# Case study: an antibody Fv against an HPt domain

Target, the HPt (histidine-containing phosphotransfer) domain-containing protein from Chitinophagaceae: MAGTNNYDLSLLEQLDDKSALLDVLDLFLKDTPEQVRQLALSTRAGEWESVSELAHKLKGSLSMLQAKSLVNQLASIEKTAKSAEDKTPIAGWVVEVEATFEVFRAELTKEVNMIRKEIG

Starting antibody Fv, heavy chain (HC) and light chain (LC), each numbered sequentially: VH: QVQLVQSGAEVKKPGSSVKVSCKASGGTISNDAISWVRQAPGQGLEWMGWITPLFDYINYAQKFQGRVIITADESSNTAYMELNSLKSEDTAVYYCAKNPPPLFLSGYRIMTGPKVIWGQGTMVTVSS VL: DIVLTQTPLSLPVSLGDQASISCRSSQSVLDLLGNTPFHWYLQKPGQSPKLLIYKVSKRASGVPDRFSGSGSGTDFTLKISRVEAEDLGVYFCSQLDPNNLVTFGAGTKLELK

Modelled complex:
């Protein structure tokens, strides 16, 4: 099967059963959209310390799912919010993160629903 | 089996820096977490931070934030801990430890297993 | 930050005695799977720490059944039913800390009277 997905669940295969996997993914899908929303709000408010902290947290969670595109975007946001003199690129990068995250969220939600049906 | 070998003992002056290496053999560091823990003479264990090389993701204990730099070189299968602005209270044995990477979600950690392998320790003495 | 308080800090024993070491956490923690990420380590003189008990009560590979761990919430206990010479050393409790990632107790030195 050709793979074009924005995630890889192989690190989560360390969990012993699919009920545990679903619990992890359900919590991720519940909490992460709010973190992305807060990232966007903090960016509009120019709260660069908060932007860096939120980007770091999101990067950790998305790394677990090997969402490389989002992780790379968040790494650029985190670094620039921390130390760059010019913060103006961050707003555009956050818009890109928001768009990419919605596609990723939809794909992961479908995967979670399929796994749940297989368990019955 | 997997072993962690650390660099040799060091004597340093206050204000200087130290960089301790931790080389793995019999397995790769890329897929694991490497932690740094120190122990002052007669004292307990103090966690300093960790790195997951696969994710290029690093977390520091708040006490050491700003003074410690943890890195990994996957090509040499070696992790490093650098501690800056040394003070006499930094005199300690510094350990690296290798374990499966903890899973992160929304600030929580999920422990995947208890396989922890410790290096032999590196004595760092800071004296004027 | 989570603080782990071990008692006693020094525990003199005779060989064959039962030993009990307590560790209290300032904050109860469960991981996502409902496990308590609380562990015990033994450090013998001149050696690196070794994992003894993980997830409150599970013995690490090669650990004799005279070691047992128990507890829940914020209160945890390590017991040794019959102390042997190889059990002497310093015992540390450890807990996953959502803010500092890992924290350790100050240690309990198990030593001969």
């Amino acid at each position: 099967m050709a793979g074009t997905n924005n995630y890889d669940l192989s690190l989560l295969e360390q969990l012993d059963d699919k009920s545990a996997l679903l619990d992890v993914l359900d919590l991720f899908l519940k909490d992460t959209p709010e973190q992305v929303r807060q990232l966007a709000l903090s960016t509009r408010a120019g709260e660069w310390e908060s932007v860096s902290e939120l980007a770091h947290k999101l990067k950790g969670s998305l790394s677990m799912l090997q969402a490389k595109s989002l992780v790379n975007q968040l790494a650029s946001i985190e670094k620039t919010a921390k130390s760059a003199e010019d913060k103006t690129p961050i707003a555009g990068w956050v818009v890109e993160v928001e768009a990419t995250f919605e596609v990723f969220r939809a794909e992961l939600t479908k995967e979670v629903n399929m796994i749940r049906k297989e368990i019955g | 089996q997997v072993q962690l070998v650390q660099s040799g003992a060091e004597v340093k002056k206050p204000g200087s820096s130290v960089k301790v290496s931790c080389k793995a053999s019999g397995g790769t560091i890329s897929n694991d977490a490497i932690s740094w823990v120190r122990q002052a003479p007669g004292q307990g264990l103090e966690w300093m931070g960790w790195i997951t090389p696969l994710f290029d993701y690093i977390n520091y204990a708040q006490k050491f934030q700003g003074r410690v730099i943890i890195t990994a070189d996957e090509s040499s299968n070696t992790a490093y801990m650098e501690l800056n602005s040394l003070k006499s209270e930094d005199t300690a044995v510094y350990y690296c430890a290798k374990n499966p990477p903890p899973l992160f979600l929304s600030g929580y950690r999920i422990m995947t297993g208890p396989k922890v392998i410790w290096g032999q320790g590196t004595m760092v003495t800071v004296s004027s | 930050d989570i603080v782990l308080t071990q008692t006693p800090l020094s525990l003199p024993v005779s060989l064959g005695d039962q030993a009990s070491i307590s560790c209290r956490s300032s904050q109860s923690v469960l991981d996502l799977l409902g496990n308590t990420p609380f562990h015990w380590y033994l450090q013998k003189p001149g050696q690196s720490p070794k994992l003894l008990i993980y997830k409150v009560s599970k013995r690490a590979s090669g650990v004799p059944d005279r070691f047992s761990g128990s507890g829940s919430g914020t209160d945890f206990t390590l017991k040794i039913s019959r102390v042997e010479a190889e059990d002497l050393g310093v015992y540390f409790c450890s807990q996953l800390d959502p803010n500092n990632l890992v924290t350790f107790g100050a240690g309990t030195k198990l030593e001969l009277k």

Everything reported here, structures and outcomes alike, is computed: a structure prediction model's view of the interface decides each result, and no assay has tested it.

## 1. HC Leu103→Lys

In terms of binding, HC Leu103→Lys is predicted to be a step backward from the current lead, the starting design. Leu103 sits in CDR-H3, where it packs against target Leu12 and Leu15. In the mutant, Lys103 has no reliably predicted placement. A likely reason is that a charged side chain is poorly suited to a leucine-lined surface. The starting design remains the lead.

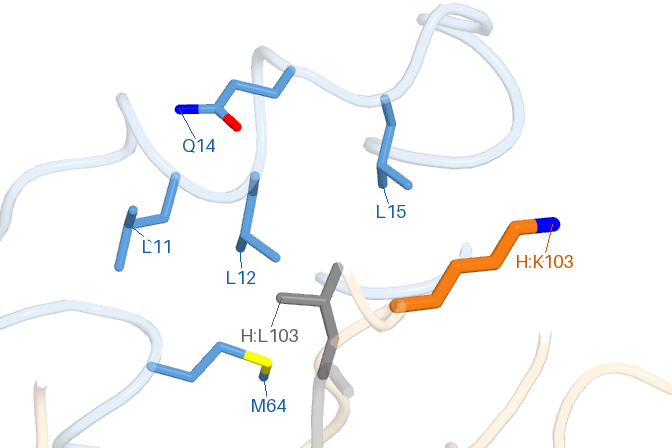
HC Leu103→Lys near target Leu11, Leu12, Gln14, Leu15 and Met64, with the old side chain in gray, the new one in orange and the target's residues in blue. Throughout, dashed lines are the polar contacts of just the one model drawn; some don't hold up in repeat predictions, and the text doesn't count them.

## 2. HC Leu103→Trp

The mutation Leu103→Trp in HC is predicted to leave binding to the target as is. The same CDR-H3 position now carries a large aromatic group. Trp103 keeps the packing on target Leu12, gives up Leu15 and picks up Met64. One apolar contact replaces another, which plausibly accounts for the even result. The lead does not change.

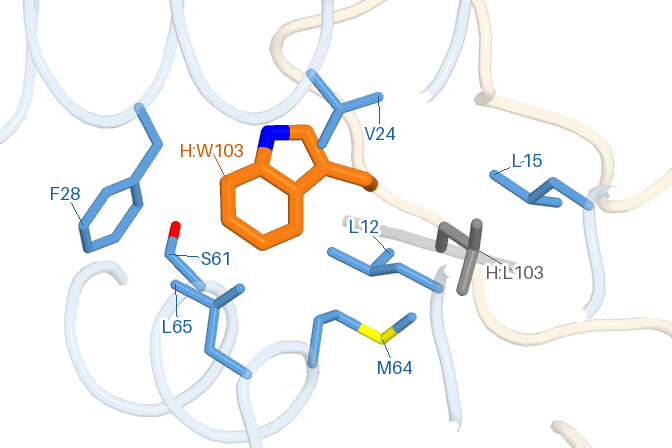
HC Leu103→Trp among target residues including Leu12, Leu15, Val24, Phe28 and Met64.

## 3. HC Tyr57→Thr

Following HC Tyr57→Thr, the target is predicted to be bound far better than by the current lead. Tyr57, in CDR-H2, hydrogen-bonds target His56 and packs against His56, Lys59 and Gly60. Thr57 makes no lasting contact, so the gain cannot come from the new side chain's own contacts.

Instead, the whole pose shifts. HC Leu103 now reaches target Leu11, HC Ser106 hydrogen-bonds Gln35, and HC Thr112 packs on Leu15. In exchange, LC Leu32 leaves Val24 and LC Leu33 leaves Ala20. Perhaps the smaller threonine permits this resettling, though the contacts cannot prove it. This mutant becomes the current lead.

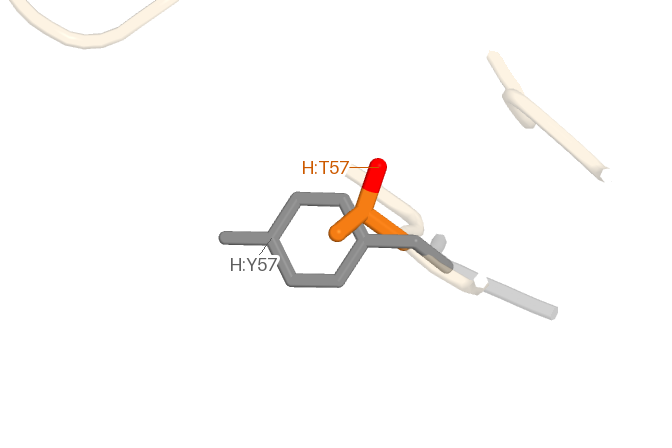
HC Tyr57→Thr, with the old binder laid onto the new pose; no target residue lies close enough to be drawn.

## 4. HC Gly113→Asn

A quick pass on HC Gly113→Asn: it seems binding-neutral, as predicted. Gly113, late in CDR-H3, shares a backbone-to-backbone hydrogen bond with target Gln14. Asn113 loses that bond and only grazes Gln14, Leu15 and Asp16, while neighboring HC Thr112 lets go of Leu15. These losses would suggest a weaker mutant, so the contacts leave the neutral result unexplained. The Thr57 design stays in the lead.

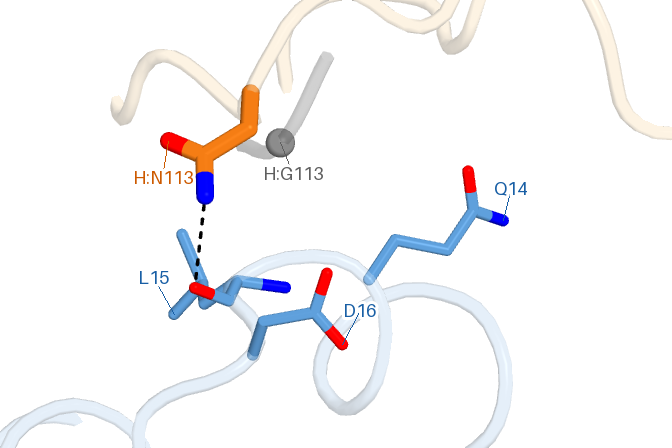
HC Gly113→Asn beside target Gln14, Leu15 and Asp16.

## 5. HC Asn31→Met with HC Leu103→Trp

In terms of binding, the pair HC Asn31→Met and HC Leu103→Trp is predicted to be a large step backward from the current lead. Asn31, in CDR-H1, hydrogen-bonds target Gln66, and Leu103 packs on Leu11, Leu12 and Met64. Neither replacement is placed with confidence. Methionine cannot form the side-chain hydrogen bonds that asparagine can, which may contribute. Trp103 was neutral in the earlier pose, but that does not settle its effect here, and the two mutations cannot be separated. The lead is retained.

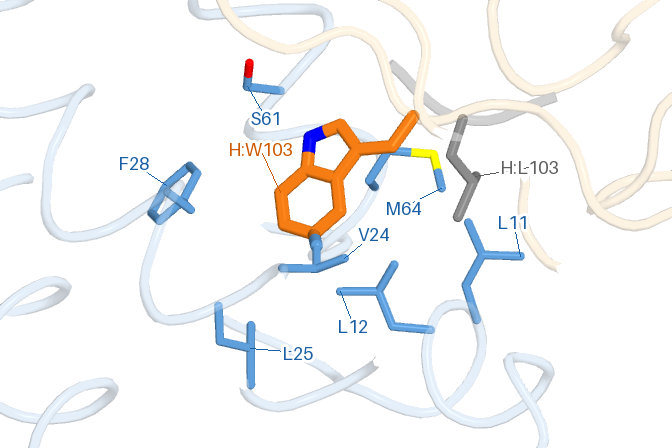
HC Leu103→Trp from this double mutant, near target residues including Leu11, Leu12, Val24, Phe28 and Met64.

## 6. HC Ser106→Trp

The mutation Ser106→Trp in HC is predicted to weaken binding to the target. In CDR-H3, Ser106 hydrogen-bonds Gln35, while its backbone bonds to Ser61. Trp106 preserves the backbone bond but loses the one to Gln35, packing instead across target Asp31, Thr32, Gln35, Lys57 and Leu58. More contact does not mean a better design here: a bulky aromatic among largely polar neighbors may not repay the lost hydrogen bond. The mutant is not carried forward.

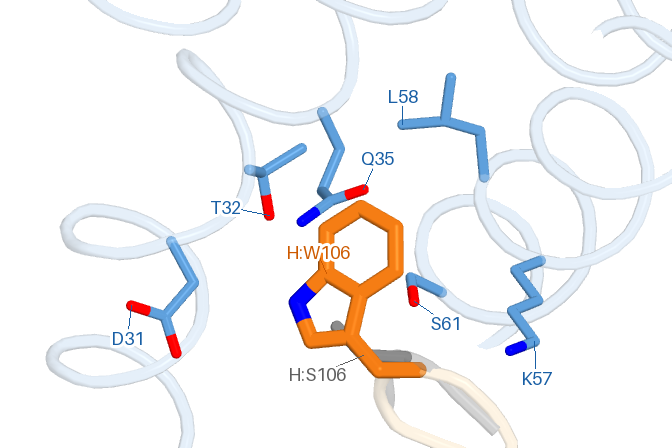
HC Ser106→Trp with target Asp31, Thr32, Gln35, Lys57, Leu58 and Ser61.

## 7. HC Leu54→Phe with HC Phe55→Gln

Following HC Leu54→Phe and HC Phe55→Gln together, the target is predicted to be bound about as well as by the current lead. Both positions lie in CDR-H2. Leu54 sits loosely near target Leu11, Ser63 and Gln66, whereas Phe54 packs firmly on Leu11. Phe55 packs on Ser63, whereas Gln55 holds nothing steadily. The aromatic contact gained at one position may offset that lost at the other, but neither mutation is tested alone. The lead stands.

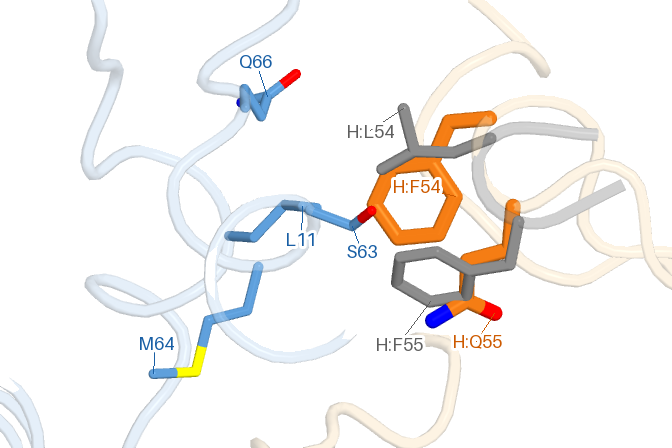
HC Leu54→Phe and Phe55→Gln near target Leu11, Ser63, Met64 and Gln66.

## 8. HC Leu103→Arg with HC Phe104→Leu

A quick pass on HC Leu103→Arg plus HC Phe104→Leu: the pair seems to hurt binding badly, by prediction. Leu103 packs on target Leu11, Leu12 and Met64; its neighbor Phe104 has only light contact with Gly60, Ser61 and Met64. Neither new side chain settles into a trustworthy position. Placing arginine's charge against apolar residues is a plausible cause, although the share due to Leu104 is unknown. The lead is unchanged.

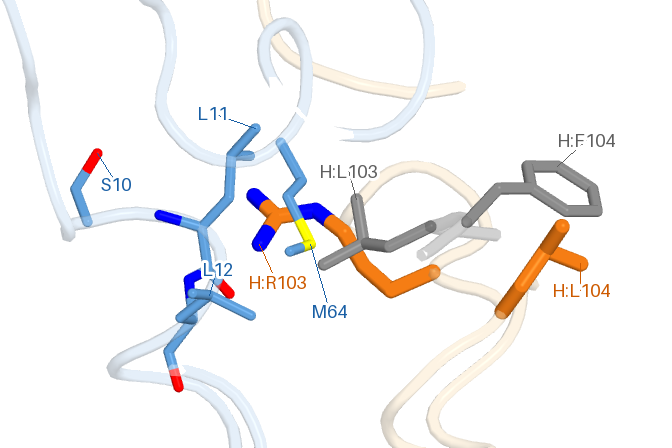
HC Leu103→Arg and Phe104→Leu, laid onto the earlier design's pose, near target Ser10, Leu11, Leu12 and Met64.

## 9. HC Leu103→Ala

In terms of binding, HC Leu103→Ala is predicted to be a large step backward from the current lead. This single mutation tests size without adding charge. Leucine's packing on target Leu11, Leu12 and Met64 is gone, and Ala103 has no confident placement. Alanine is apolar but probably too short to fill leucine's role. The mutant is set aside.

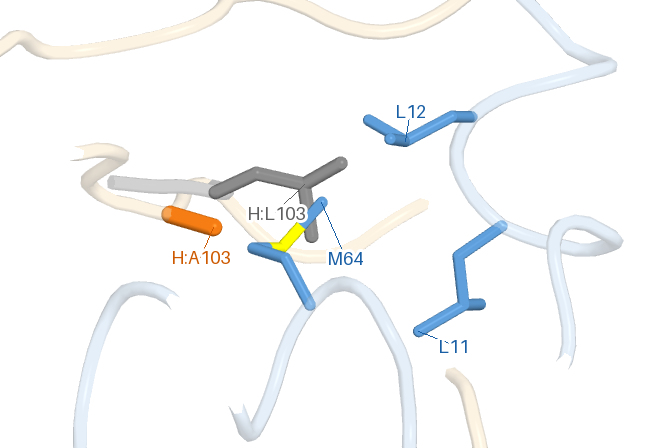
HC Leu103→Ala facing target Leu11, Leu12 and Met64.

## 10. LC Tyr54→Lys

The mutation Tyr54→Lys in LC is predicted to weaken binding to the target. Tyr54 is a framework residue that both hydrogen-bonds and packs against target Asp16. Lys54 might be expected to pair with that acid, yet it finds no steady contact. Elsewhere, HC Ile110 gains packing on Met64 and HC Thr112 loses Leu15. Opposite charge alone evidently does not replace tyrosine's combined contacts in this model. The lead keeps Tyr54.

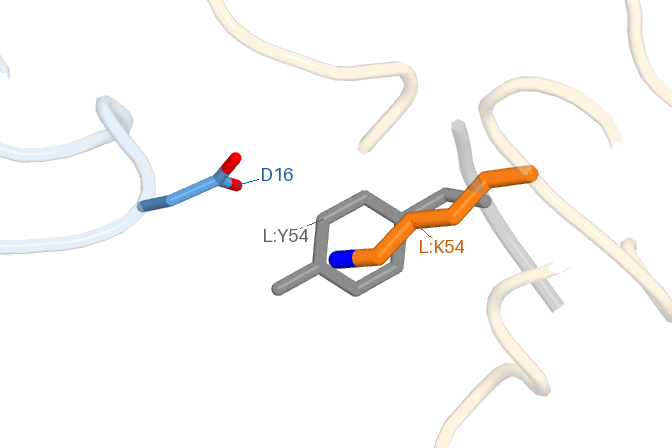
LC Tyr54→Lys beside target Asp16.

## 11. HC Leu105→Ser

Following HC Leu105→Ser, the target is predicted to be bound far worse than by the current lead. Leu105, in CDR-H3, packs against target Leu27, Phe28 and Met64. Ser105 is not confidently positioned. Serine is small and polar, so it likely cannot supply the apolar contact this pocket of side chains invites. The lead remains in place.

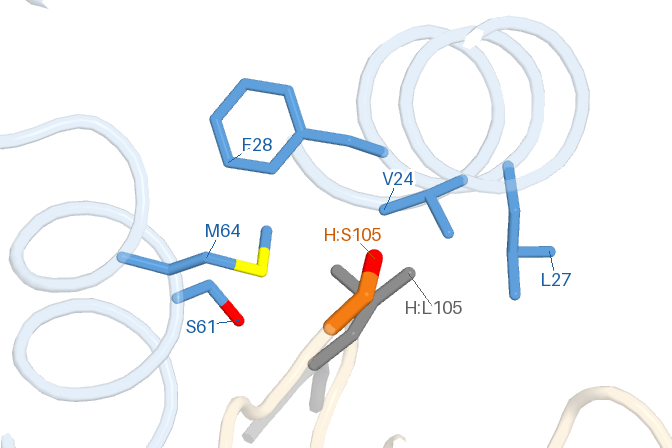
HC Leu105→Ser among target Val24, Leu27, Phe28, Ser61 and Met64.

## 12. HC Phe104→Leu with LC Leu33→Val

A quick pass on HC Phe104→Leu plus LC Leu33→Val: the pair seems to hurt binding severely, again as a prediction. Leu104 stays as loosely placed as Phe104 was, near target Gly60, Ser61 and Met64. In CDR-L1, Leu33 packs on Val24, while the shorter Val33 packs on Ala20. Salt bridges from LC Lys55 and LC Lys58 to target Asp16 also disappear. Their loss may matter, but which mutation causes it is unclear. Neither is carried forward.

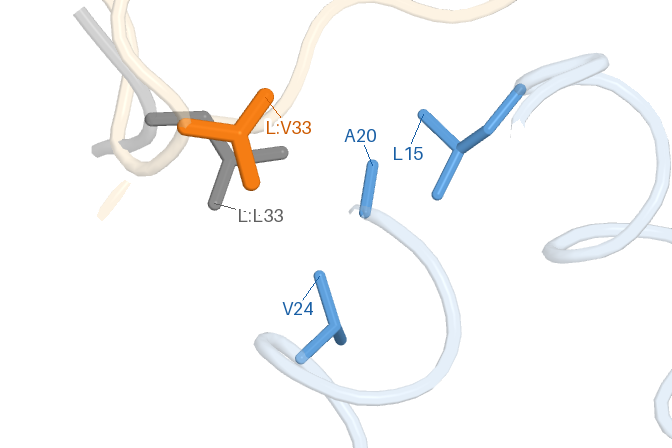
LC Leu33→Val from this double mutant, near target Leu15, Ala20 and Val24.

## 13. HC Pro101→Glu

In terms of binding, HC Pro101→Glu is predicted to be a large step backward from the current lead. Pro101, early in CDR-H3, makes only slight contact with target Leu11, and Glu101 has no dependable placement. A negative charge is a poor match for leucine, but so small an original contact does not explain so large a drop. The lead retains proline.

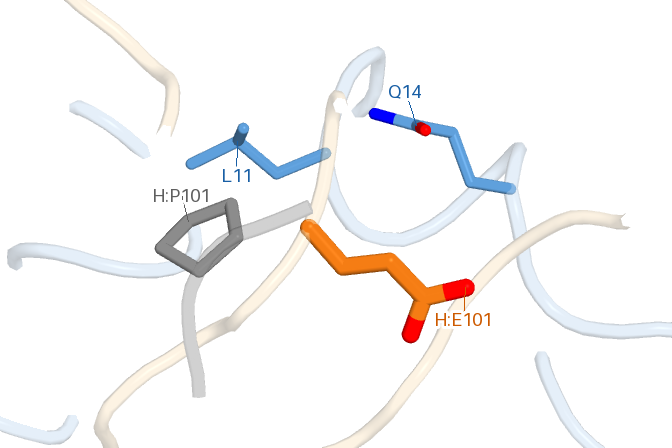
HC Pro101→Glu, laid onto the earlier design's pose, near target Leu11 and Gln14.

## 14. HC Leu103→Ile with LC Leu33→Tyr

The mutations Leu103→Ile in HC and Leu33→Tyr in LC are together predicted to weaken binding to the target greatly. Leu103 packs on target Leu11, Leu12 and Met64, and LC Leu33 on Val24. Neither replacement is confidently placed. Isoleucine is as apolar as leucine, so polarity cannot explain a failure at position 103; shape, or the bulkier LC Tyr33, might. The pair does not say which. The lead is kept.

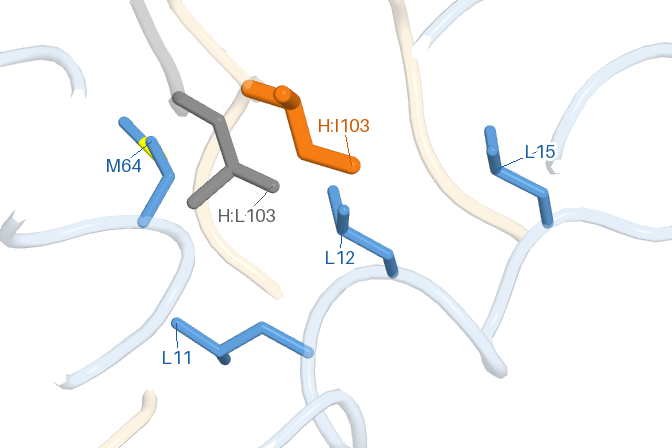
HC Leu103→Ile from this double mutant, near target Leu11, Leu12, Leu15 and Met64.

## 15. HC Pro53→Leu with HC Thr112→Val

Following HC Pro53→Leu and HC Thr112→Val, the target is predicted to be bound better than by the current lead. Position 53, in CDR-H2, has no steady target contact before or after. In CDR-H3, Val112 packs on Gln14 and Leu15 just as Thr112 does. Valine's more apolar side chain may suit Leu15 better, but the contact list barely changes and the pair is not split. Both mutations enter the new lead.

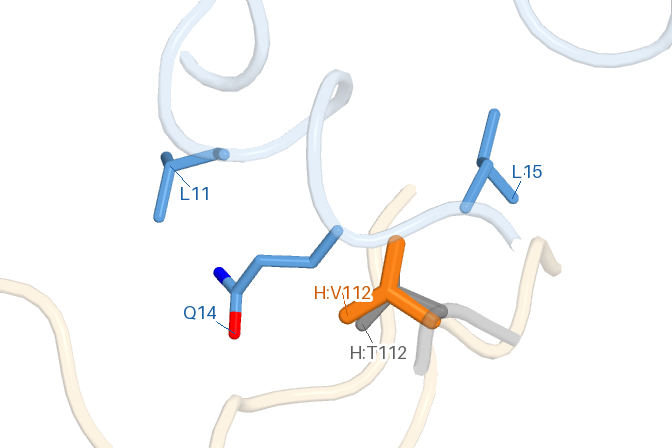
HC Thr112→Val from this double mutant, with target Leu11, Gln14 and Leu15.

## 16. HC Tyr108→Arg with HC Gly113→Asn

A quick pass on HC Tyr108→Arg plus HC Gly113→Asn: the pair seems to help binding, in the model's estimate. Both lie in CDR-H3. Position 108 touches nothing steadily in either form. Gly113 only brushes Gln14, while Asn113 forms a backbone-to-backbone hydrogen bond with Gln14 and another hydrogen bond to Asp16.

HC Asn31 also gains packing on Leu11. Against this, HC Leu103 loses Leu12, LC Lys55 loses its salt bridge with Asp16, and LC Lys58 loses its packing there. The new polar bonds may outweigh these losses, yet Asn113 alone was neutral in an earlier lead, so credit stays shared. This mutant becomes the current lead.

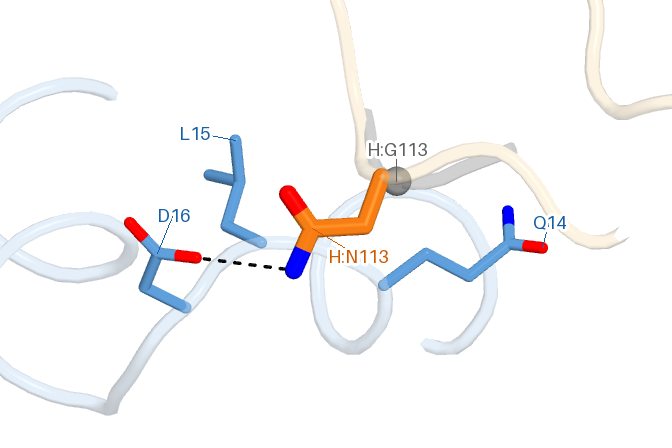
HC Gly113→Asn from this double mutant, with target Gln14, Leu15 and Asp16.

## 17. HC Ile110→Arg

In terms of binding, HC Ile110→Arg is predicted to be a large step backward from the current lead. Ile110, in CDR-H3, packs on target Val24. Arg110 has no confident placement. Exchanging an apolar side chain for a charged one beside valine is the likely problem. The lead keeps isoleucine.

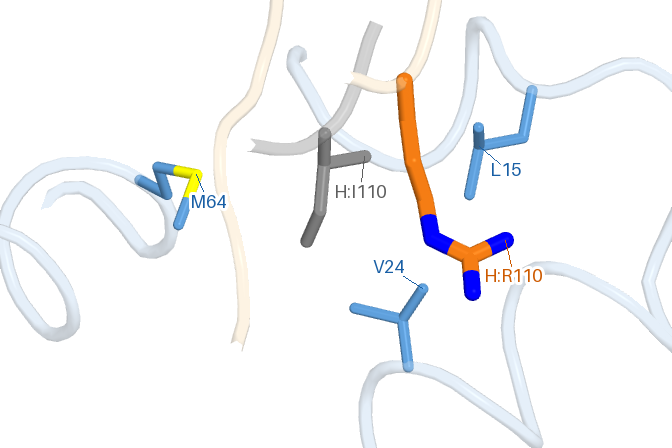
HC Ile110→Arg near target Leu15, Val24 and Met64.

## The final design and what this target wants

The best design overall is the mutant from section 16, predicted to bind far better than the start. It carries HC Pro53→Leu, Tyr57→Thr, Tyr108→Arg, Thr112→Val and Gly113→Asn: VH: QVQLVQSGAEVKKPGSSVKVSCKASGGTISNDAISWVRQAPGQGLEWMGWITLLFDTINYAQKFQGRVIITADESSNTAYMELNSLKSEDTAVYYCAKNPPPLFLSGRRIMVNPKVIWGQGTMVTVSS VL: DIVLTQTPLSLPVSLGDQASISCRSSQSVLDLLGNTPFHWYLQKPGQSPKLLIYKVSKRASGVPDRFSGSGSGTDFTLKISRVEAEDLGVYFCSQLDPNNLVTFGAGTKLELK

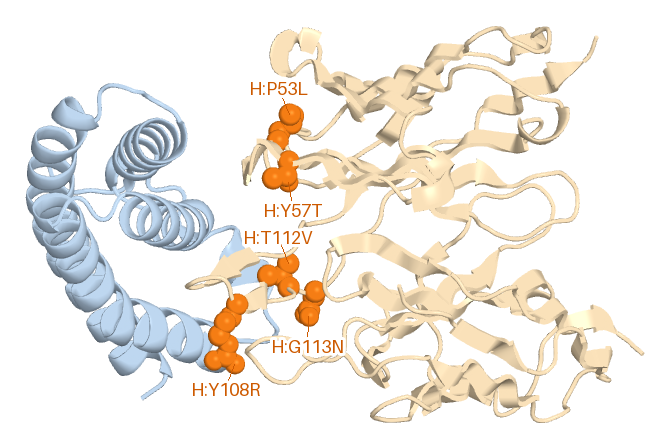
The whole final complex, with the target in pale blue, the binder in pale orange and the side chains that differ from the start as orange spheres.

The predictions favor a CDR-H3 that presents apolar side chains to the target's helices. HC Leu103 meets Leu11 and Met64, HC Leu105 meets Leu27, Phe28 and Met64, and HC Ile110 meets Val24. At 103, leucine is the safest choice: alanine and lysine each fail alone, arginine and isoleucine fail only in pairs, and tryptophan is neutral in the first pose but part of a failing pair later. Serine at 105 and arginine at 110 are each strongly disfavored.

Around this core, small or polar groups do better. HC Ser106 suits Gln35 and Ser61 better than tryptophan does, and LC Tyr54 suits Asp16 better than lysine. HC Thr57 is preferred to tyrosine, through a shifted pose rather than contacts of its own. HC Val112 and Asn113 accompany gains near Gln14, Leu15 and Asp16, but their individual shares remain unproven, as do the roles of HC Asn31 and LC Leu33.

What the predictions advise against is charge facing the apolar patch, side chains too small to fill it, and bulk at HC Ser106. HC Pro101 is also best not changed to glutamate, even though its contacts do not show why.